# An antibody Fv against the basic face of RelB

The binder covers a surface of the bacterial addiction module antitoxin RelB where strands, loops and helices meet. It is rich in arginine and lysine, with nonpolar side chains alongside.

Target sequence: MAVTFTVRYHSKVVADDIPALSPTWKERVRGAVESKLTLTPENYGKPLRQSLHGYRKLRVGDYRVVFRIERETVYVLAILHRSVVYKKAEERVKGKTF

Starting Fv: VH: QVQLLQGGAGLLKPSETLSLTCAVYGGSFSDFELSWIRQPPGKGLEWIGEIEVGEETTYNPSLESRISISVDTSKNQVFLRVRFVTAADTAVYFCSGFLAGITSNEEVVIWGQGTMVTVSS VL: DIVMTQSPLSLPVTPGEPASISCRSSQSLKLSGGYNFPVWYLQKPGQAPHLLIYLASDRASGVPGRFSGSGSGTDFTLKISRVEVEDVGVYYCMQDLRSPYTFGQGTKLEIK

This is the structural model for those sequences.
């Protein structure tokens, strides 16, 4: 049986990031999360360093999904445009509200 | 400090293939999203495409059929190829790097010095 | 493609005076999170461009405080409160919202 990973979202992803996406981008990001992060998340995303150590980023067009993997859960920290995502992710790591 | 050093250059004839290199010194190549941008003499800037190690390349659709961007991680280099060049490809070609994964205190965009390419008749 | 249109294209100034450069995009650069994605570059004579302003109003590291950016949607402005001789060069706006990323025509700032 293949292991399916649970995806949990940071409160700001639910409250801010997802609602700010256009319908088209919501579908593209959802598709990427479902096809890549629920099955073999360790095969996707580039490791981040410094203040975001332990997190990875997944590229979806001009957007980035910042996430980390713990056991069988993927924690999504941010879903934002590439120009803002890293600074916002840094802020959220300090606040920790999953 | 991280620097981008560009190589390749010269005078090309129409229909030849342009080949340029950009090497990263003072840092890890895998930390950057690397782009090629060109500037015809006396004119503005045109984004050509970008590459990140382990990711797919993104190209300007206007050039996509003739260009390829590739990497050699063992040499810390990115390459640009432009096939079937014409006089319209005469420009200074820049590589530029964006440090993905952020530091809150550092400038994260760097540029190479540029490489002049001339396509003659 | 998003077209970026700058004005003026030539900007002679006297040192110590303010300068203002306008940039207009053919499509909104604003996302529904409130962020705007113009970028401003300065290309000094004989050099590669370097980043001045991103996200409409955020100064890049090491950029003097006399530079400021503003605007929203389709209309953006770069201001220099007091021009110095080292500020000469060509200023480009760029949209960073989506590929292909596109630049304005440039504004040449000169000392008169």
């Amino acid at each position: 049986m293949a292991v399916t990973f649970t995806v949990r979202y940071h409160s700001k992803v639910v409250a801010d990031d997802i609602p700010a996406l256009s319908p088209t981008w919501k579908e593209r990001v959802r598709g990427a999360v479902e096809s890549k992060l629920t099955l073999t998340p360790e095969n996707y995303g580039k490791p981040l360093r410094q203040s975001l150590h332990g997190y990875r980023k997944l590229r979806v067009g001009d957007y980035r999904v910042v996430f980390r993997i713990e056991r069988e859960t993927v924690y999504v920290l941010a879903i934002l445009h590439r120009s803002v995502v890293y600074k916002k992710a840094e802020e959220r790591v300090k606040g920790k509200t999953f | 400090q991280v620097q981008l050093l560009q190589g390749g250059a010269g005078l090309l004839k129409p229909s030849e293939t342009l080949s340029l290199t950009c090497a990263v010194y003072g840092g890890s190549f895998s930390d950057f999203e690397l782009s090629w941008i060109r500037q015809p003499p006396g004119k503005g800037l045109e984004w050509i495409g970008e590459i990140e190690v382990g990711e797919e390349t993104t190209y300007n659709p206007s050039l996509e059929s003739r260009i390829s961007i590739s990497v050699d991680t063992s040499k810390n280099q990115v390459f640009l190829r432009v096939r079937f060049v014409t006089a319209a490809d005469t420009a200074v070609y820049f590589c530029s790097g964006f440090l993905a994964g952020i530091t809150s205190n550092e400038e994260v965009v760097i540029w190479g010095q540029g490489t002049m390419v001339t396509v003659s008749s | 493609d998003i077209v970026m249109t700058q004005s003026p294209l030539s900007l002679p100034v006297t040192p110590g005076e303010p300068a203002s450069i306008s940039c207009r995009s053919s499509q909104s650069l604003k996302l529904s999170g409130g962020y705007n994605f113009p970028v401003w570059y300065l290309q000094k004579p004989g050099q590669a461009p370097h980043l001045l302003i991103y996200l409409a109003s955020d100064r890049a590291s090491g950029v003097p405080g006399r530079f400021s950016g503003s605007g929203s949607g389709t209309d953006f402005t770069l201001k220099i409160s007091r021009v110095e001789v080292e500020d000469v060069g060509v200023y480009y706006c760029m949209q960073d919202l989506r590929s292909p990323y596109t630049f304005g025509q440039g504004t040449k700032l000169e000392i008169k």

Binder residues are labelled HC (heavy chain) or LC (light chain), and unlabelled residues belong to the target. Numbering is sequential along each chain. Every structure and binding outcome here comes from computation, not measurement.

Initially, HC Asp31, Glu33, Glu50 and Glu52 pair with the target's basic residues, while the light chain covers His81 through Val84. The parent sequence is the best design so far and changes only when a variant outranks it.

## Trial 1

Applied to the parent sequence, HC E50Q with LC Y35E/L97F is predicted to disfavor binding. Neutralizing HC Glu50 removes its salt bridge to Arg59, and LC Glu35 scarcely reaches Val84, where tyrosine packed. LC Phe97 keeps the backbone hydrogen bond to His81, so the other substitutions seem likelier causes.

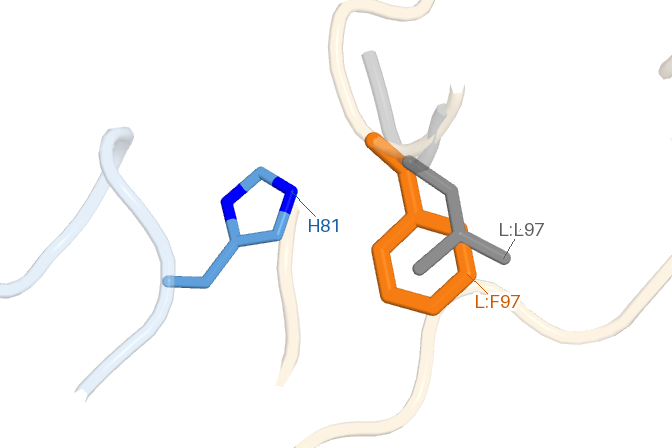
LC L97F near His81, with the old side chain gray, the new one orange and the target blue. In every panel, a dashed line is a polar contact in that particular model; the description keeps to bonds found in a majority of the models.

## Trial 2

The predicted affinity for HC F32T/G101A with LC Y35L is severely compromised. In the parent, HC Phe32 brushes Lys46, HC Gly101 lies near Leu48 and Tyr86, and LC Tyr35 rests on Val84. The variant cannot be placed reliably, so contacts offer no explanation.

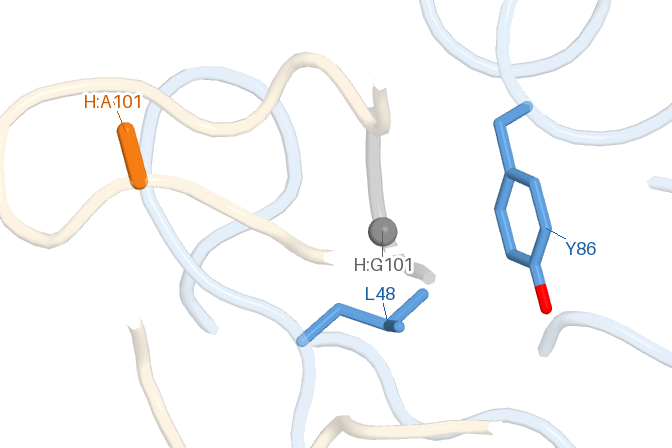
HC G101A near Leu48 and Tyr86, with the variant laid onto the earlier pose.

## Trial 3

Against the parent sequence, HC E55Q/G101F with LC F37L is judged worse in modelled binding. HC Gln55 adds a hydrogen bond to the Arg59 backbone, but HC Phe101 finds no stable partner. LC Leu37 retains His81 and loses Ser83 and Val84, suggesting that the broader ring covers this loop better.

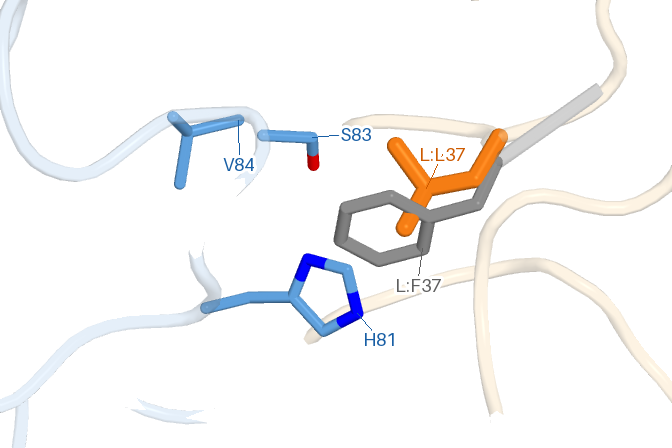
LC F37L beside His81, Ser83 and Val84.

## Trial 4

HC E33L with LC G33S is expected to leave the binder far less able to bind. HC Glu33 forms salt bridges with Lys57, Arg64 and Arg82, which leucine cannot replace. LC position 33 only grazes Ala20 either way, so the lost charge probably matters more.

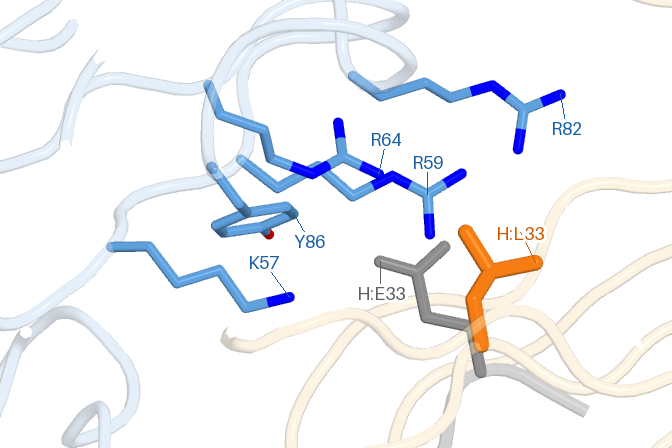
HC E33L among Lys57, Arg59, Arg64, Arg82 and Tyr86.

## Trial 5

If we introduce HC F98R/T103G with LC S32H, we see tighter predicted binding. In CDR-H3, HC Arg98 packs against Arg82 and hydrogen-bonds to its backbone despite their like charges, where phenylalanine hardly touched. HC Gly103 makes only light contact, but may let the loop settle: HC Gly101 and Ile102 now engage Arg49. LC His32 trades serine's hydrogen bond to Ala20 for packing on Ala20 and Ser22. All three substitutions are carried forward.

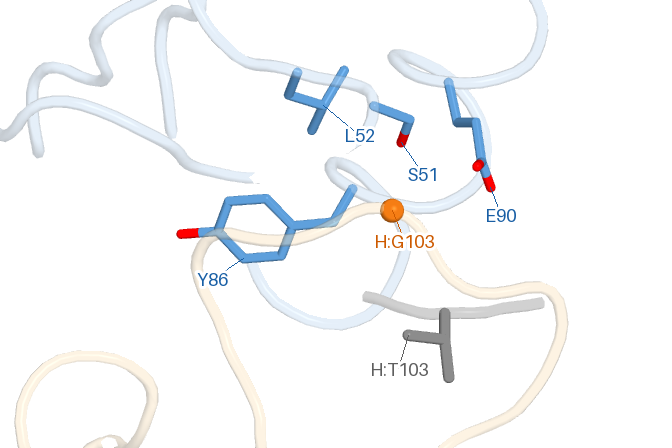
HC T103G near Ser51, Leu52, Tyr86 and Glu90, with the old binder laid onto the new pose.

## Trial 6

Applied to the parent sequence, HC A100V/S104T favors binding in the model. HC Val100 keeps alanine's contact with Tyr86, plausibly offering the ring more nonpolar surface. HC Thr104 gives up a backbone hydrogen bond to Glu90, while HC Glu55 gains a salt bridge to Lys57. The pair joins the parent sequence.

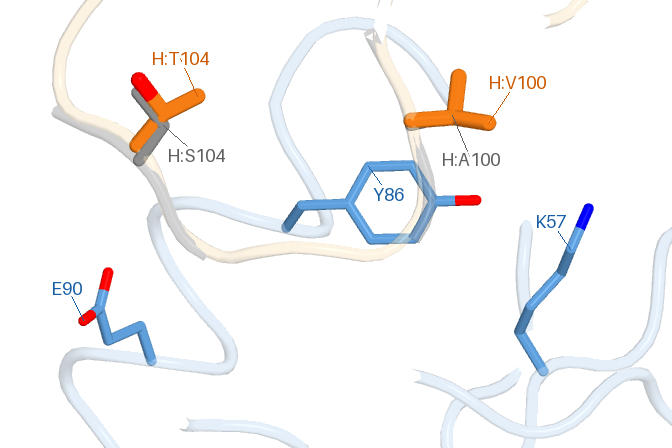
HC S104T and A100V with Lys57, Tyr86 and Glu90.

## Trial 7

Computed affinity for HC G101L/V109I with LC S99T is sharply reduced. HC Leu101 loses glycine's backbone hydrogen bond to Arg49, and HC Ile102 also leaves that residue. HC position 109 stays out of contact and LC position 99 still skims Asp62, so the loop may need glycine's small size or flexibility.

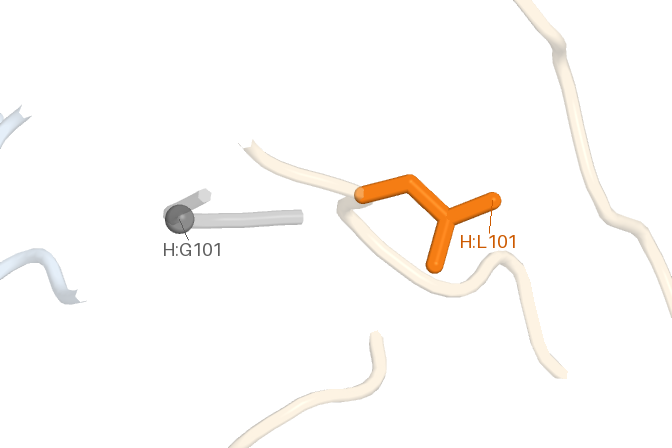
HC G101L, with the old binder laid onto the new pose and no target residue close enough to draw.

## Trial 8

The HC E50W/E55R/G103F variant is judged much worse than the parent sequence in predicted binding. HC Trp50 packs on Arg59 and Arg82 but forfeits the Arg59 salt bridge. HC Arg55 loses hold of Lys46, Lys57 and Arg59, as expected of a cation facing cations. New packing by HC Phe103 on Leu52 and Tyr86 apparently cannot compensate.

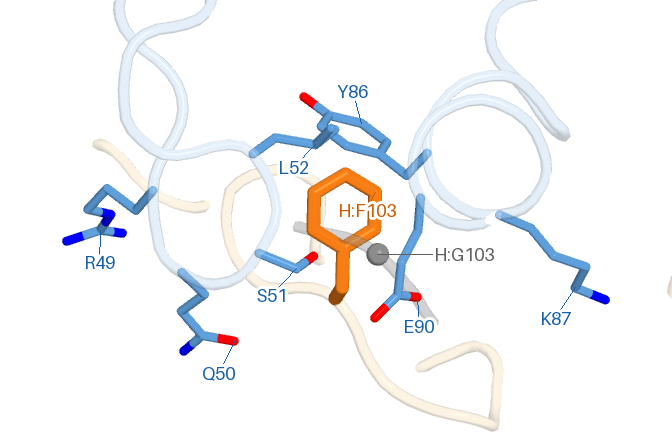
HC G103F with nearby residues including Leu52, Tyr86 and Glu90.

## Trial 9

LC D96Y/Y101Q is expected to leave the binder less able to bind. LC Tyr96 merely packs on Ser83, where aspartate bonded to His81, Arg82 and Ser83. LC Gln101 loses tyrosine's hydrogen bonds to Asp62 and Arg82. Dismantling this polar network around Arg82 is the likely cost.

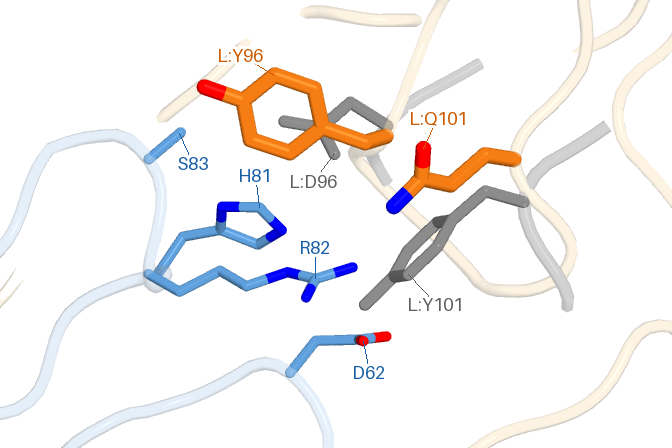
LC D96Y and Y101Q around Asp62, His81, Arg82 and Ser83.

## Trial 10

With HC N105G and LC F37T/Y101N introduced, the model shows much looser binding. LC Thr37 loses the ring's packing on His81 and Ser83. LC Asn101 still hydrogen-bonds to Arg82, but neither packs on it nor bonds to Asp62. HC position 105 only brushes Lys87 in either form, which points toward the missing aromatics.

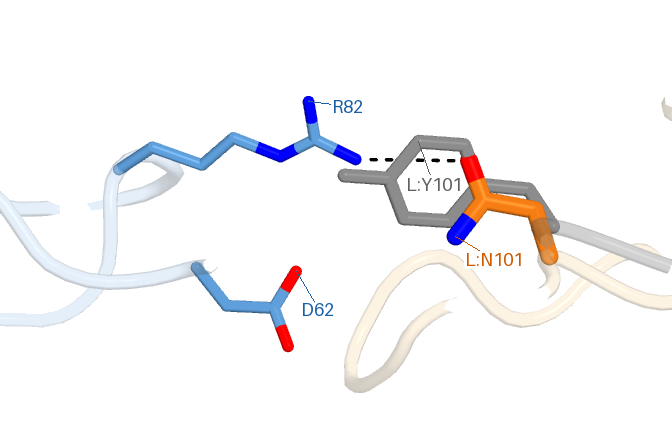
LC Y101N beside Asp62 and Arg82.

## Trial 11

Applied to the parent sequence, HC R98F with LC L97V/S99T is predicted to disfavor binding strongly. The substitutions affect HC Arg98 beside Arg82, LC Leu97, whose backbone bonds to His81, and LC Ser99 near Asp62. No dependable binding geometry emerges, leaving the cause unresolved.

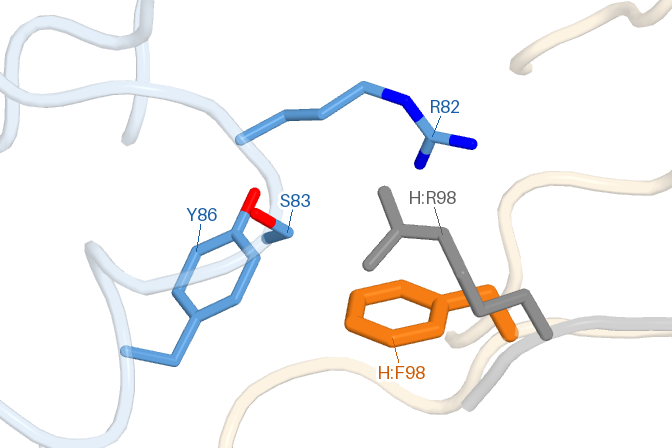
HC R98F with Arg82, Ser83 and Tyr86.

## Trial 12

Modelled affinity for HC G101V with LC Y35S is greatly compromised. Like leucine before it, HC Val101 loses the backbone bond to Arg49. LC Ser35 seems too small to reproduce tyrosine's packing on Val84. Either loss could contribute.

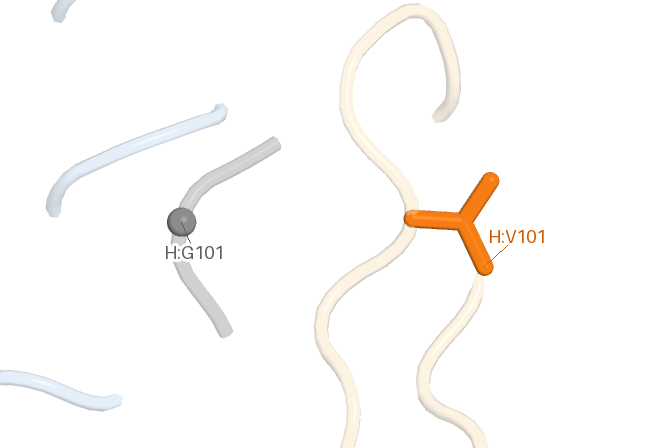
HC G101V, with the old binder laid onto the new pose and no target residue within drawing range.

## Trial 13

Compared with the parent sequence, HC T58D/R98Y with LC Y35G is judged far worse in computed binding. HC Asp58 brings negative charge close to Asp62, where threonine only skirted Arg59. HC Tyr98 packs on Tyr86 instead of lying by Arg82, and LC Gly35 all but abandons Val84. Repulsion and lost packing may combine.

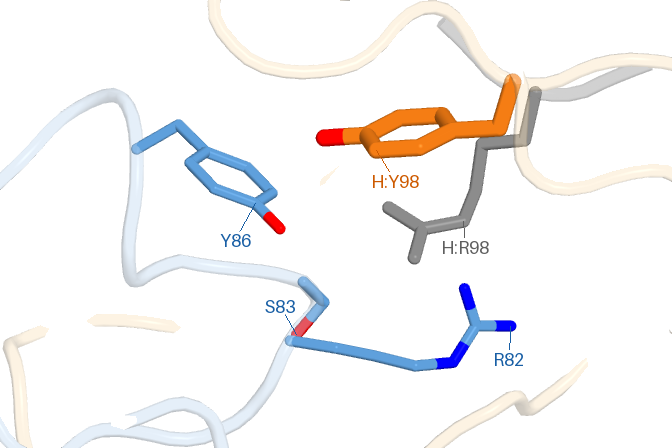
HC R98Y near Arg82, Ser83 and Tyr86.

## Trial 14

HC N105G/E107I with LC P38L is predicted to leave the binder better able to bind. HC Ile107 packs on Ser83, whereas glutamate had no lasting contact. HC Gly105 and LC Leu38 make no stable contact, so any effect of theirs is presumably indirect. HC Arg98 gains a hydrogen bond to Ser83, although HC Gly101 loses its bond to Arg49. This variant becomes the parent sequence.

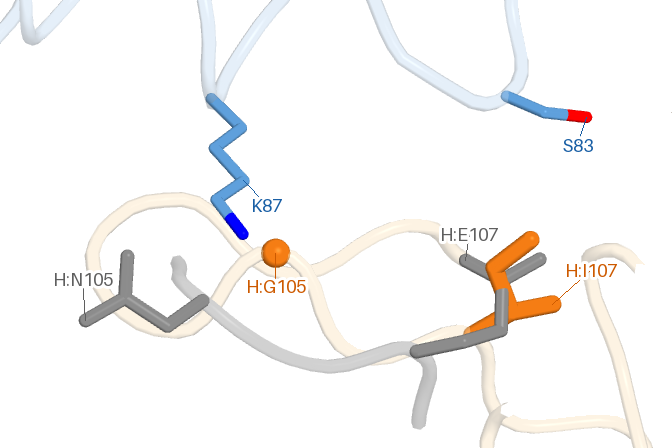
HC E107I and N105G with Ser83 and Lys87.

## Trial 15

If we introduce HC E55D/G101P with LC S99R, looser binding is predicted. HC Asp55 gains a salt bridge to Arg59, and LC Arg99 gains one to Asp62 while approaching the like-charged Arg59. HC Pro101 makes no stable contact, and HC Val100 loses its packing on Tyr86. A distorted loop may outweigh the new ion pairs.

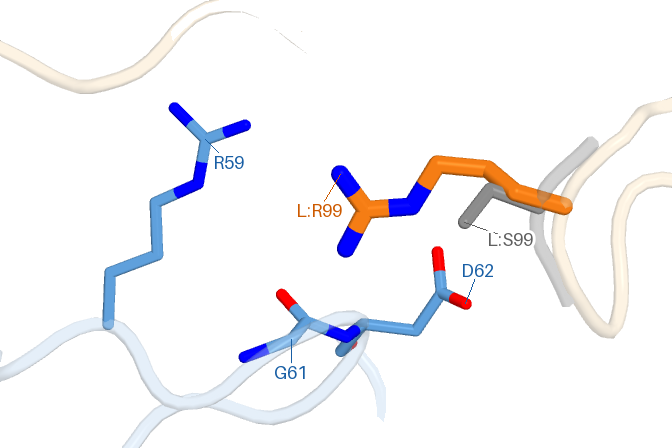
LC S99R near Arg59, Gly61 and Asp62.

## Trial 16

Applied to the parent sequence, HC I102L with LC Y35K/L55R strongly disfavors modelled binding. HC Leu102 keeps Tyr86 but exchanges Leu48 and Leu52 for Gln50. LC Lys35 and Arg55 both give up packing on Val84, though the arginine bonds to the Ser83 backbone. Charged side chains appear ill suited to this nonpolar spot.

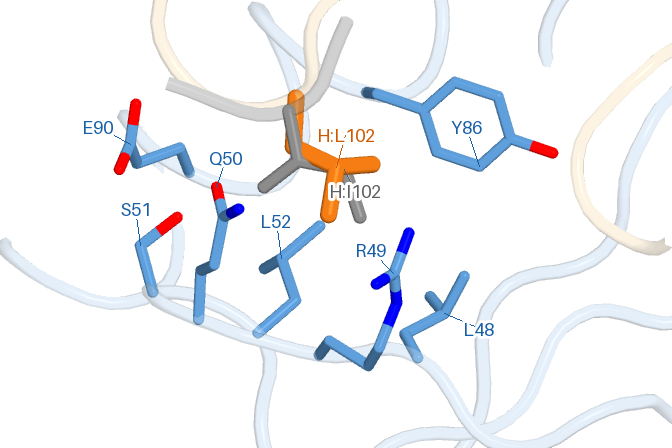
HC I102L with nearby residues including Leu48, Gln50, Leu52 and Tyr86.

## Trial 17

Predicted affinity for HC E55Y with LC D96K/S99D is heavily compromised. HC Tyr55 extends its packing from Arg59 to Lys46 and Lys57. However, LC Lys96 puts positive charge beside Arg82, and LC Asp99 puts negative charge beside Asp62. Both keep their backbone hydrogen bonds, so repulsion is a plausible cause.

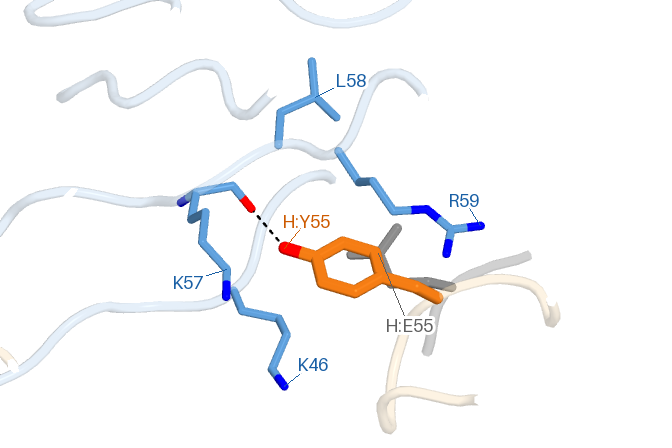
HC E55Y beside Lys46, Lys57, Leu58 and Arg59.

## What the target wants

The best design comes from trial 14 and carries HC F98R/A100V/T103G/S104T/N105G/E107I with LC S32H/P38L. Its interface is confidently modelled, and it is predicted to bind far better than the starting Fv.

Final Fv: VH: QVQLLQGGAGLLKPSETLSLTCAVYGGSFSDFELSWIRQPPGKGLEWIGEIEVGEETTYNPSLESRISISVDTSKNQVFLRVRFVTAADTAVYFCSGRLVGIGTGEIVVIWGQGTMVTVSS VL: DIVMTQSPLSLPVTPGEPASISCRSSQSLKLHGGYNFLVWYLQKPGQAPHLLIYLASDRASGVPGRFSGSGSGTDFTLKISRVEVEDVGVYYCMQDLRSPYTFGQGTKLEIK

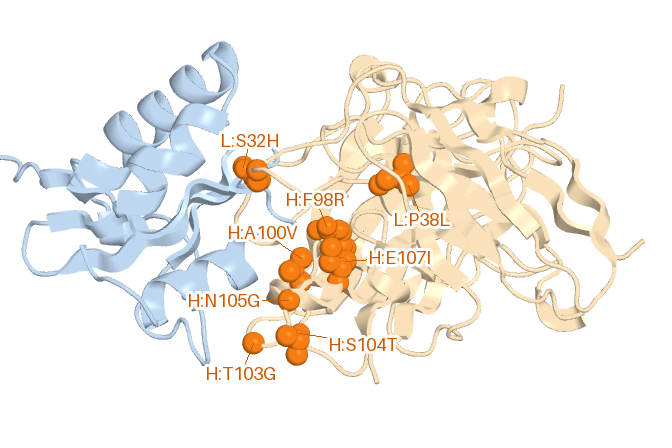
The final complex, with the target pale blue, the binder pale orange and the substituted side chains as orange spheres.

Since no substitution is tested alone, preferences at single positions remain inferences. The predictions favor acidic side chains at HC 31, 33, 50 and 52, facing Lys46, Arg49, Lys57, Arg59, Arg64 and Arg82. Around Arg82 they favor LC Asp96, LC Tyr101 and, despite its charge, HC Arg98, which can pack and hydrogen-bond there.

Nonpolar contacts complete the interface: HC Val100 and Ile102 against Tyr86 and the nearby leucines, HC Ile107 on Ser83, and LC Tyr35, Phe37 and Leu55 around Val84. Glycine is favored at HC 101, where every replacement tried belongs to a variant predicted to bind less well.

The predictions argue against removing the heavy-chain acids, replacing the light-chain aromatics with smaller or charged residues, and placing acids beside Asp62 or positive charge at HC 55 or LC 96.